# A helical minibinder against a MADF domain-containing protein

The starting design was a 92-residue helical minibinder set against a MADF domain-containing protein from Acanthoscelides obtectus.

Target sequence: MNHLKIDTELLISAIESKNCIWDIACDEYKNRDIKNAAFLEVAAVVVHEFDRLSEKEKHETVLLIQKRWKTARDAYVRDRAKL

Starting design: MFRRFVEQLREILRELREEEERAGRGSRRARVRRLRAIRRFFFRVARGVLRARDEAGNNISPEDMEELDEIDELLDAILEEYAVVSREIRQQ

Computed backbone of the complex, before any changes:
């Protein structure tokens, strides 16, 4: 499950096509339901056989995609900044 | 390893600020066309950053981490500035 391969090129292309995910000027950007639906569509594009996953697995996969989109710093970077 | 992306993102932010200075002037169609070109460049750089981050894996130096911190700040600034320009063009 957490070993699902996600093609970076495909992921970024799918996100670019969904304005509500990144376009702050877009009214839909403020709507969590619209953004969640957009991330589900991204997941369906980039995750092999996404529609065959359980609802729990789909939810966890969407959360991983959301984190992937936010360029997350690992805990090491934050611990180093404290030194 | 990430310095080139920092420089590219700084250029994108500069281009957005120049477009903001064109507020209320020029053809709306031409401004939309330039904004779309800036958007394409931004997402091309974003792809490069994610690919380079994937390729580096756990092999990220302290200098790389500083560059990635700056990249995160630039990505946020670019999205905010893009929204300012995009909204202003729509009102033109």
């Amino acid at each position: 499950m957490n070993h699902l391969k996600i093609d970076t090129e495909l992921l970024i292309s799918a996100i670019e096509s969904k304005n509500c995910i990144w376009d702050i000027a877009c009214d839909e950007y403020k709507n969590r339901d619209i953004k969640n639906a957009a991330f589900l569509e991204v997941a369906a594009v980039v995750v092999h056989e996404f529609d065959r996953l359980s609802e729990k697995e789909k939810h966890e996969t969407v959360l991983l995609i959301q984190k992937r989109w936010k360029t997350a710093r690992d805990a090491y970077v934050r611990d180093r900044a404290k030194l | 390893m990430f310095r080139r992306f920092v420089e590219q993102l700084r250029e994108i932010l500069r281009e957005l600020r120049e477009e903001e200075e064109r507020a209320g002037r020029g053809s709306r169609r031409a401004r939309v066309r330039r904004l779309r070109a800036i958007r394409r460049f931004f997402f091309r750089v974003a792809r490069g950053v994610l690919r380079a981050r994937d390729e580096a894996g756990n092999n990220i130096s302290p200098e790389d981490m500083e560059e990635l911190d700056e990249i995160d700040e630039l990505l946020d600034a670019i999205l905010e500035e893009y929204a300012v320009v995009s909204r202003e063009i729509r009102q033109q």

The binder met the target through its second and third helices. On helix 2, F43 lay against the target's I12, E16, W22 and W69, and L50 against its T8 and I12. Nearby, the binder's R47, R51 and D54 formed salt bridges with the target's first helix or its R68. Helix 3 ran from the target's T71, R73 and V77, past W22, to the loop carrying I24 and A25.

All structures and binding effects described here were inferred by computation, and none was observed experimentally. Each mutant was made from the running best and compared with it.

## F43E+L79Y

The F43E+L79Y mutant underperformed the starting design in silico by a wide margin. Both original side chains had touched the target's W22, and the mutant had no reliable placement. A carboxylate probably suited the largely nonpolar surroundings of F43 poorly, especially beside the target's E16, but the two mutations could not be judged separately.

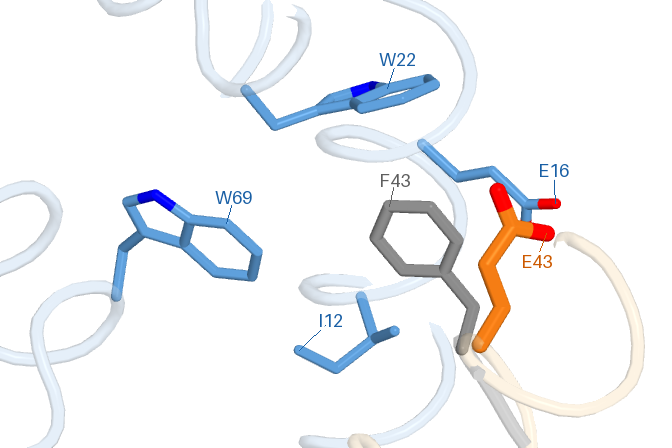
F43E is overlaid on the earlier pose near target I12, E16, W22 and W69, with the old side chain gray, the new one orange and target residues blue. These views use one predicted model apiece and draw its polar contacts as dashes; only those that persist from model to model count as bonds in the text.

## R47W

With R47W, the binder underperformed severely in silico. The arginine on helix 2 had rested against the target's I12 and paired with its E9 and E16. Tryptophan removed the charge and introduced a broad, rigid ring, and no convincing complex emerged. Either difference could have mattered.

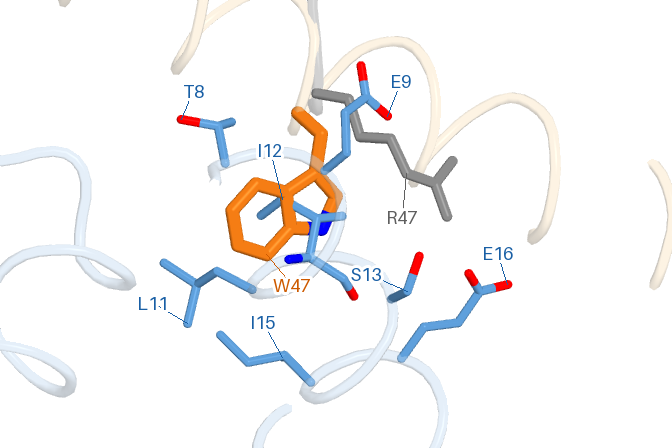
R47W is superposed on the earlier pose beside the target's first helix, including E9, I12 and E16.

## F43S

F43S also underperformed heavily in silico, leaving the binder's position uncertain. Serine is small and polar, and presumably could not cover the target's I12, W22 and W69 as the phenyl ring had.

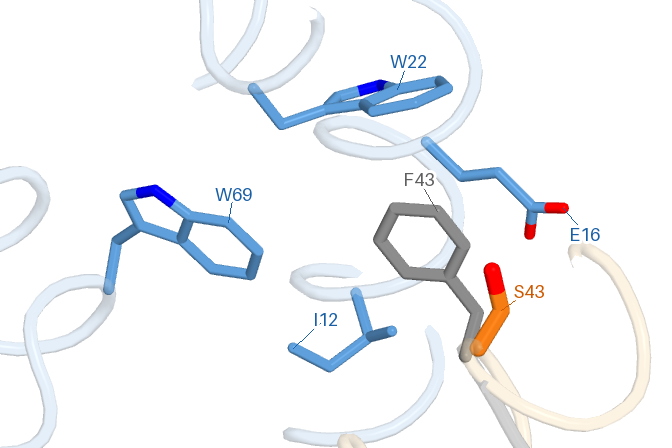
F43S is overlaid on the earlier pose with target I12, E16, W22 and W69.

## F43L

The more conservative F43L underperformed greatly in silico and likewise gave no dependable pose. Leucine kept the hydrophobic character but was shorter and not aromatic. This suggested that the site by the target's two tryptophans needed the size or flat face of a ring.

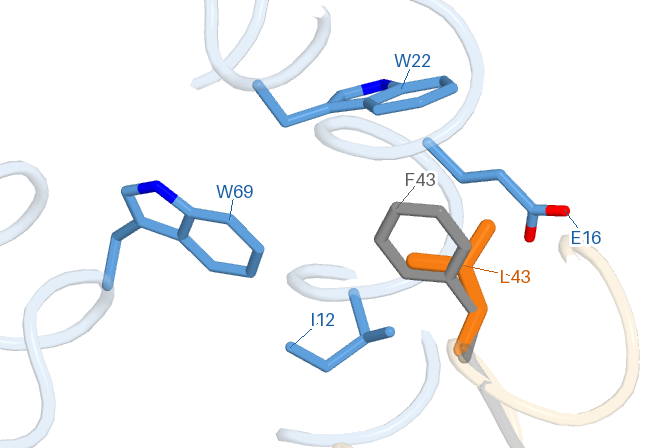
F43L is shown on the earlier pose among target I12, E16, W22 and W69.

## S86F

S86F, late in helix 3, underperformed by a large margin in silico. The serine had only grazed the target's A25, and with phenylalanine the complex could not be modelled with confidence. A bulky ring may have crowded that loop, although so faint an original contact offered little evidence.

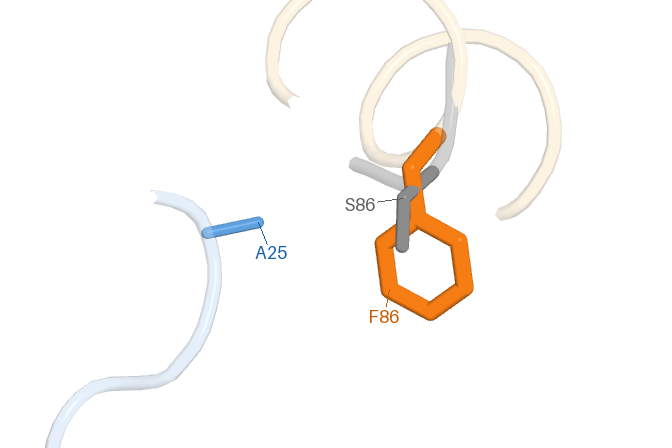
S86F is shown beside target A25.

## D72E

Despite preserving the charge, D72E underperformed badly in silico. The aspartate on helix 3 had lain against the target's T71, whereas the glutamate mutant found no well-defined position. The extra methylene may have misplaced the carboxylate, but the contacts did not explain so large an effect.

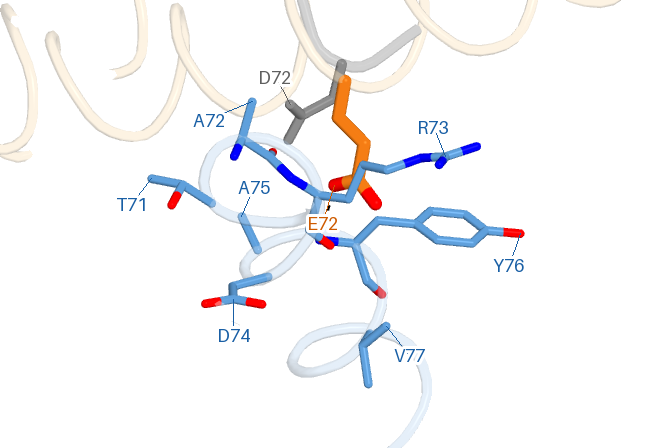
D72E is shown beside the target stretch from T71 to V77.

## L79F

L79F underperformed in silico, clearly but less drastically than the preceding mutants. The leucine had touched the target's W22, and the larger ring left the pose unresolved. Since tyrosine here had also been part of an unfavorable mutant, the position may have had little room for an aromatic side chain.

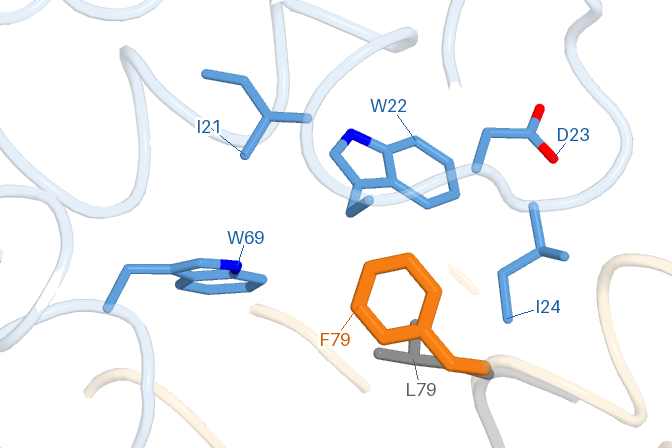
L79F is overlaid on the earlier pose near target I21, W22, D23, I24 and W69.

## L75Q

L75Q outperformed the starting design in silico and became the running best. The leucine on helix 3 had leaned on the target's T71, while the glutamine made no persistent contact. Farther along, the binder's R87 gained a hydrogen bond to the backbone of the target's I24. A polar residue may have let the helix settle more favorably, making any benefit indirect.

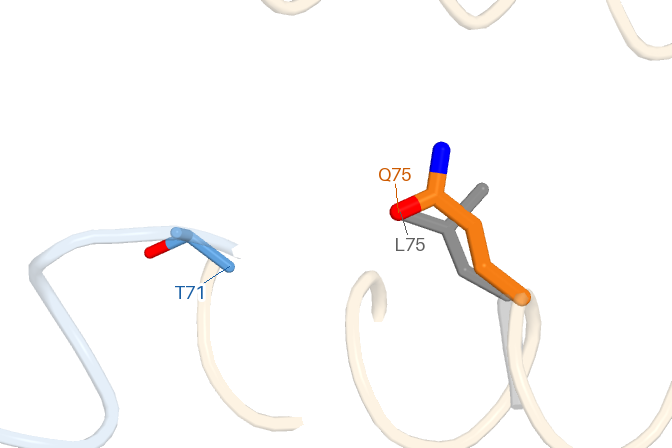
L75Q is shown next to target T71.

## I38L+Y82H

Added to L75Q, I38L+Y82H outperformed the running best in silico, and both mutations were carried forward. Binder position 38 had no lasting target contact before or after, and histidine at 82 lay against the target's W22 as tyrosine had.

The pose shifted, however. The binder's R39 gained contact with the target's E16, and its F42 with the target's W69 and R73. A hydrogen bond from binder D54 to target T8 disappeared, as did a salt bridge from binder D76 to target K70. The new packing plausibly outweighed these losses, though neither mutation could be credited alone.

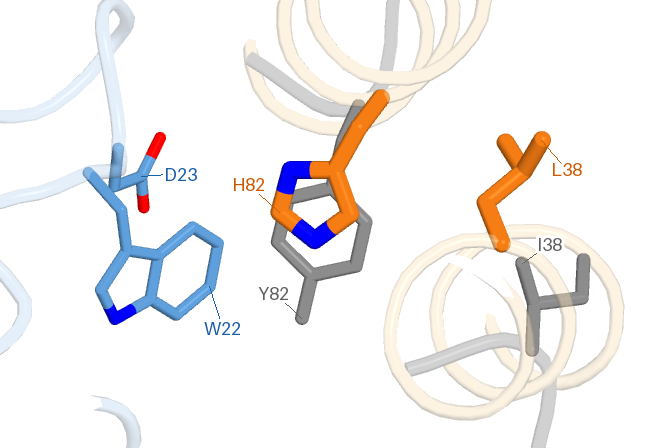
Y82H, from the I38L+Y82H mutant, is shown near target W22 and D23.

## F43V

In this new background, F43V underperformed sharply in silico. The phenylalanine had kept its contacts with the target's I12, E16, W22 and W69 through the shift, but valine yielded no trustworthy pose. Like leucine, it was probably too small to stand in for the ring.

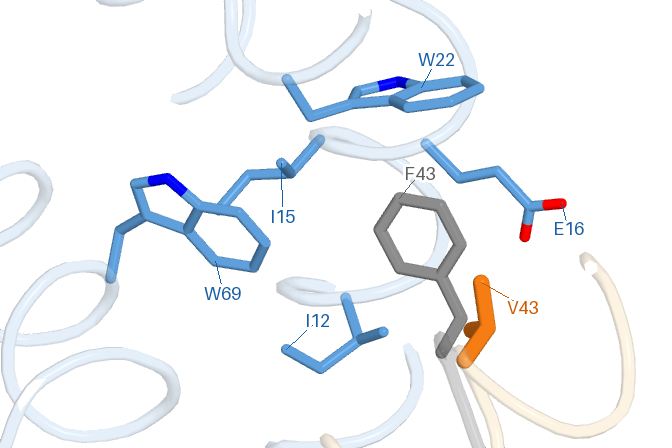
F43V is superposed on the earlier pose with target I12, I15, E16, W22 and W69.

## Q75I+R87H

The pair Q75I+R87H underperformed the running best in silico by a wide margin. The glutamine had brushed the target's A72 and R73, and the arginine had rested on its A25; neither replacement held a contact. The binder's L50 gained contact with the target's I12, but binder F42 and R51 lost theirs with target R73 and T8, respectively. The binder's R53 also lost its hydrogen bond to the backbone of target T71. Mutations on helix 3 thus appeared to unsettle helix 2, with the share of each unknown.

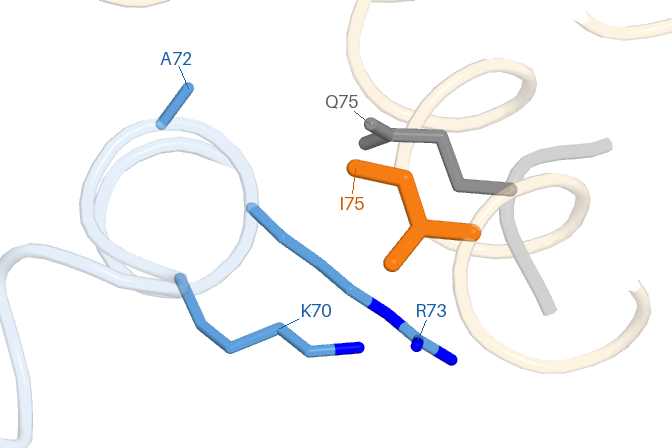
Q75I is shown near target K70, A72 and R73.

## L50K

A steep drop followed L50K, which underperformed in silico. The leucine on helix 2 had nestled among the target's T8, R68, T71 and A72, and the lysine mutant could not be placed reliably. Partly burying a positive charge next to the target's R68 was a likely cost.

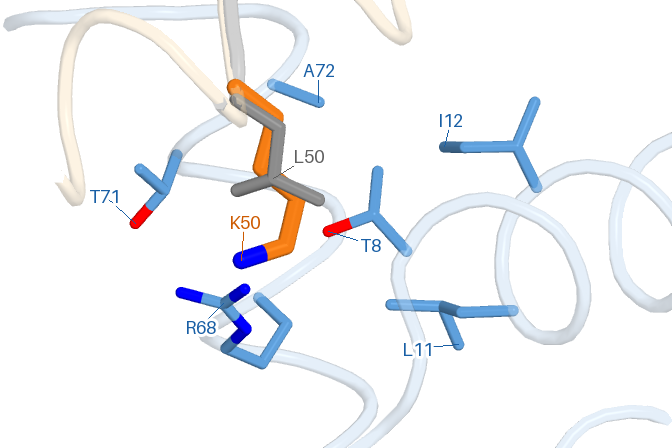
L50K is overlaid on the earlier pose among target T8, L11, I12, R68, T71 and A72.

## R39P+L68D

R39P+L68D underperformed heavily in silico and produced no credible complex. The arginine had lain against the target's E16 and W22, engaging E16 through both a salt bridge and a backbone hydrogen bond. The leucine had touched the target's A75. Proline could supply neither polar interaction and might have distorted helix 2, while aspartate put a charge at a nonpolar contact. Either could have been responsible.

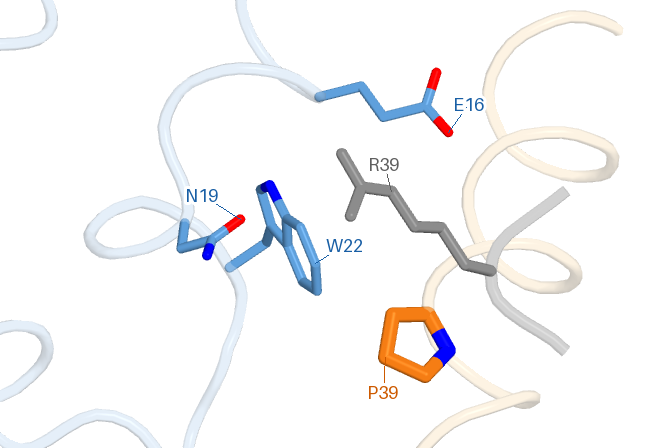
R39P is shown with target E16, N19 and W22.

## R39I

The single mutation R39I also underperformed greatly in silico, with no settled pose. Isoleucine offered nonpolar surface but lacked arginine's reach and guanidinium group. Losing the polar hold on the target's E16 would account for both this result and that of the proline mutant.

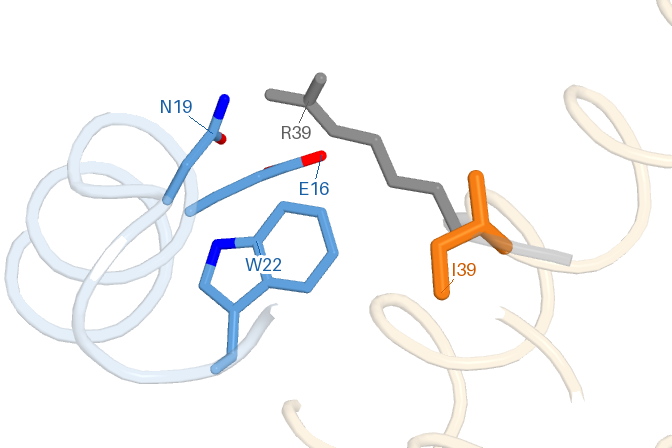
R39I is shown with target E16, N19 and W22.

## R53Q

R53Q underperformed in silico, plainly though not severely. Glutamine on helix 2 still touched the target's T71 but lost arginine's hydrogen bond to that residue's backbone. New contacts from the binder's V49 and L50 to the target's A72 and I12, respectively, apparently did not compensate. The shorter, neutral side chain probably could not serve as the same donor.

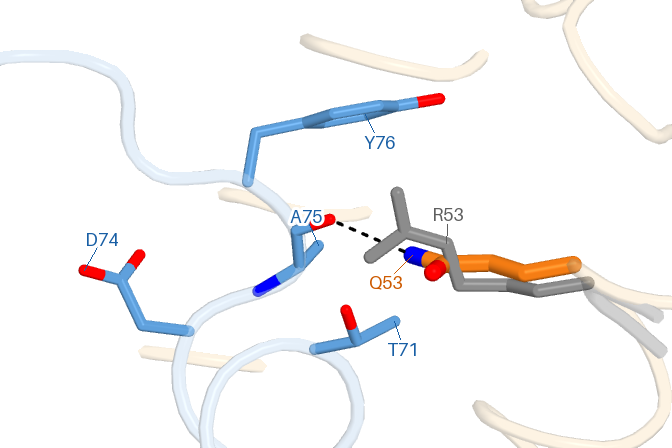
R53Q is shown near target T71, D74, A75 and Y76.

## R47A

R47A outperformed the running best in silico and took its place. Alanine gave up arginine's salt bridge with the target's E9 but stayed in contact with I12. Elsewhere, the binder's M65 gained contact with the target's Y76, and its R87 left the target's A25. The salt bridge therefore seemed dispensable, perhaps because the binder's R51 also paired with E9. Although tryptophan had been tried in an earlier background, the contrast suggested that its bulk had mattered more than the lost charge.

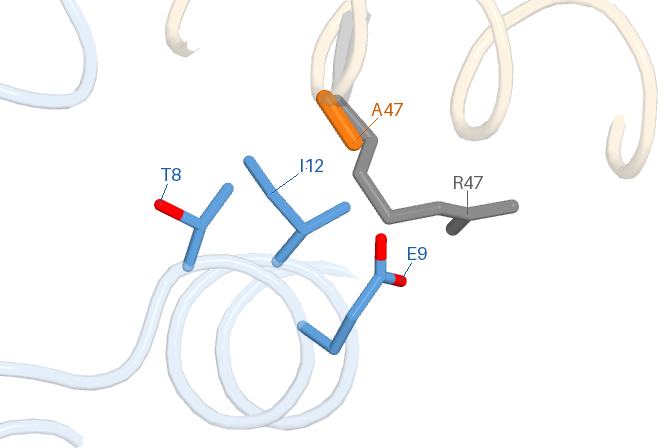
R47A is shown beside target T8, E9 and I12.

## E11D

E11D performed on a par with the running best in silico and was not kept. Neither acid at this position on the binder's first helix held any contact with the target, consistent with the lack of effect.

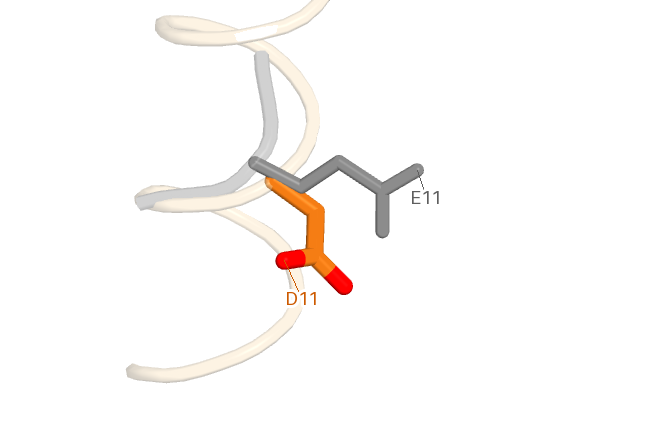
E11D is shown with no target residue close enough to be drawn.

## The resulting design

The best design overall carried I38L+R47A+L75Q+Y82H. It far outperformed the starting design in silico, and its interface was predicted with confidence.

Final sequence: MFRRFVEQLREILRELREEEERAGRGSRRARVRRLRALRRFFFRVAAGVLRARDEAGNNISPEDMEELDEIDELQDAILEEHAVVSREIRQQ

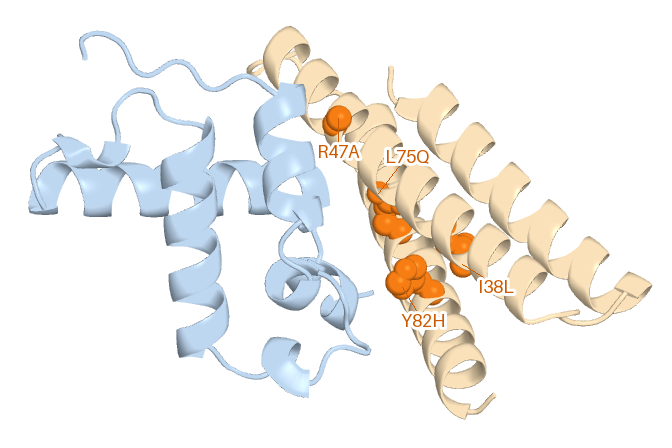
The final complex is shown with the target pale blue, the binder pale orange and the side chains that differ from the start as orange spheres.

## What the predictions favored

The predictions favored an interface built on helix 2, with phenylalanine at binder position 43 covering the target's I12, W22 and W69, and a hydrophobic L50 against its R68, T71 and A72. Long arginines were preferred at 39, for the target's E16, and at 53, for the backbone of its T71. At 47, a small alanine beside the target's I12 was favored over arginine.

On helix 3, the predictions preferred polar glutamine at 75, leucine at 79, and the short side chains of D72 and S86. H82 against the target's W22 was favored together with L38. In the final model, binder D54 paired with target R68, and binder D72 and D76 with target R73. Binder F42 covered target W69 and R73, while M65 and L68 met target Y76. Most of these supporting contacts were not probed individually.

The changes to avoid, by these predictions, were smaller or polar residues at 43, lysine at 50, loss of arginine at 39 or 53, glutamate at 72, and bulky rings at 47, 79 or 86.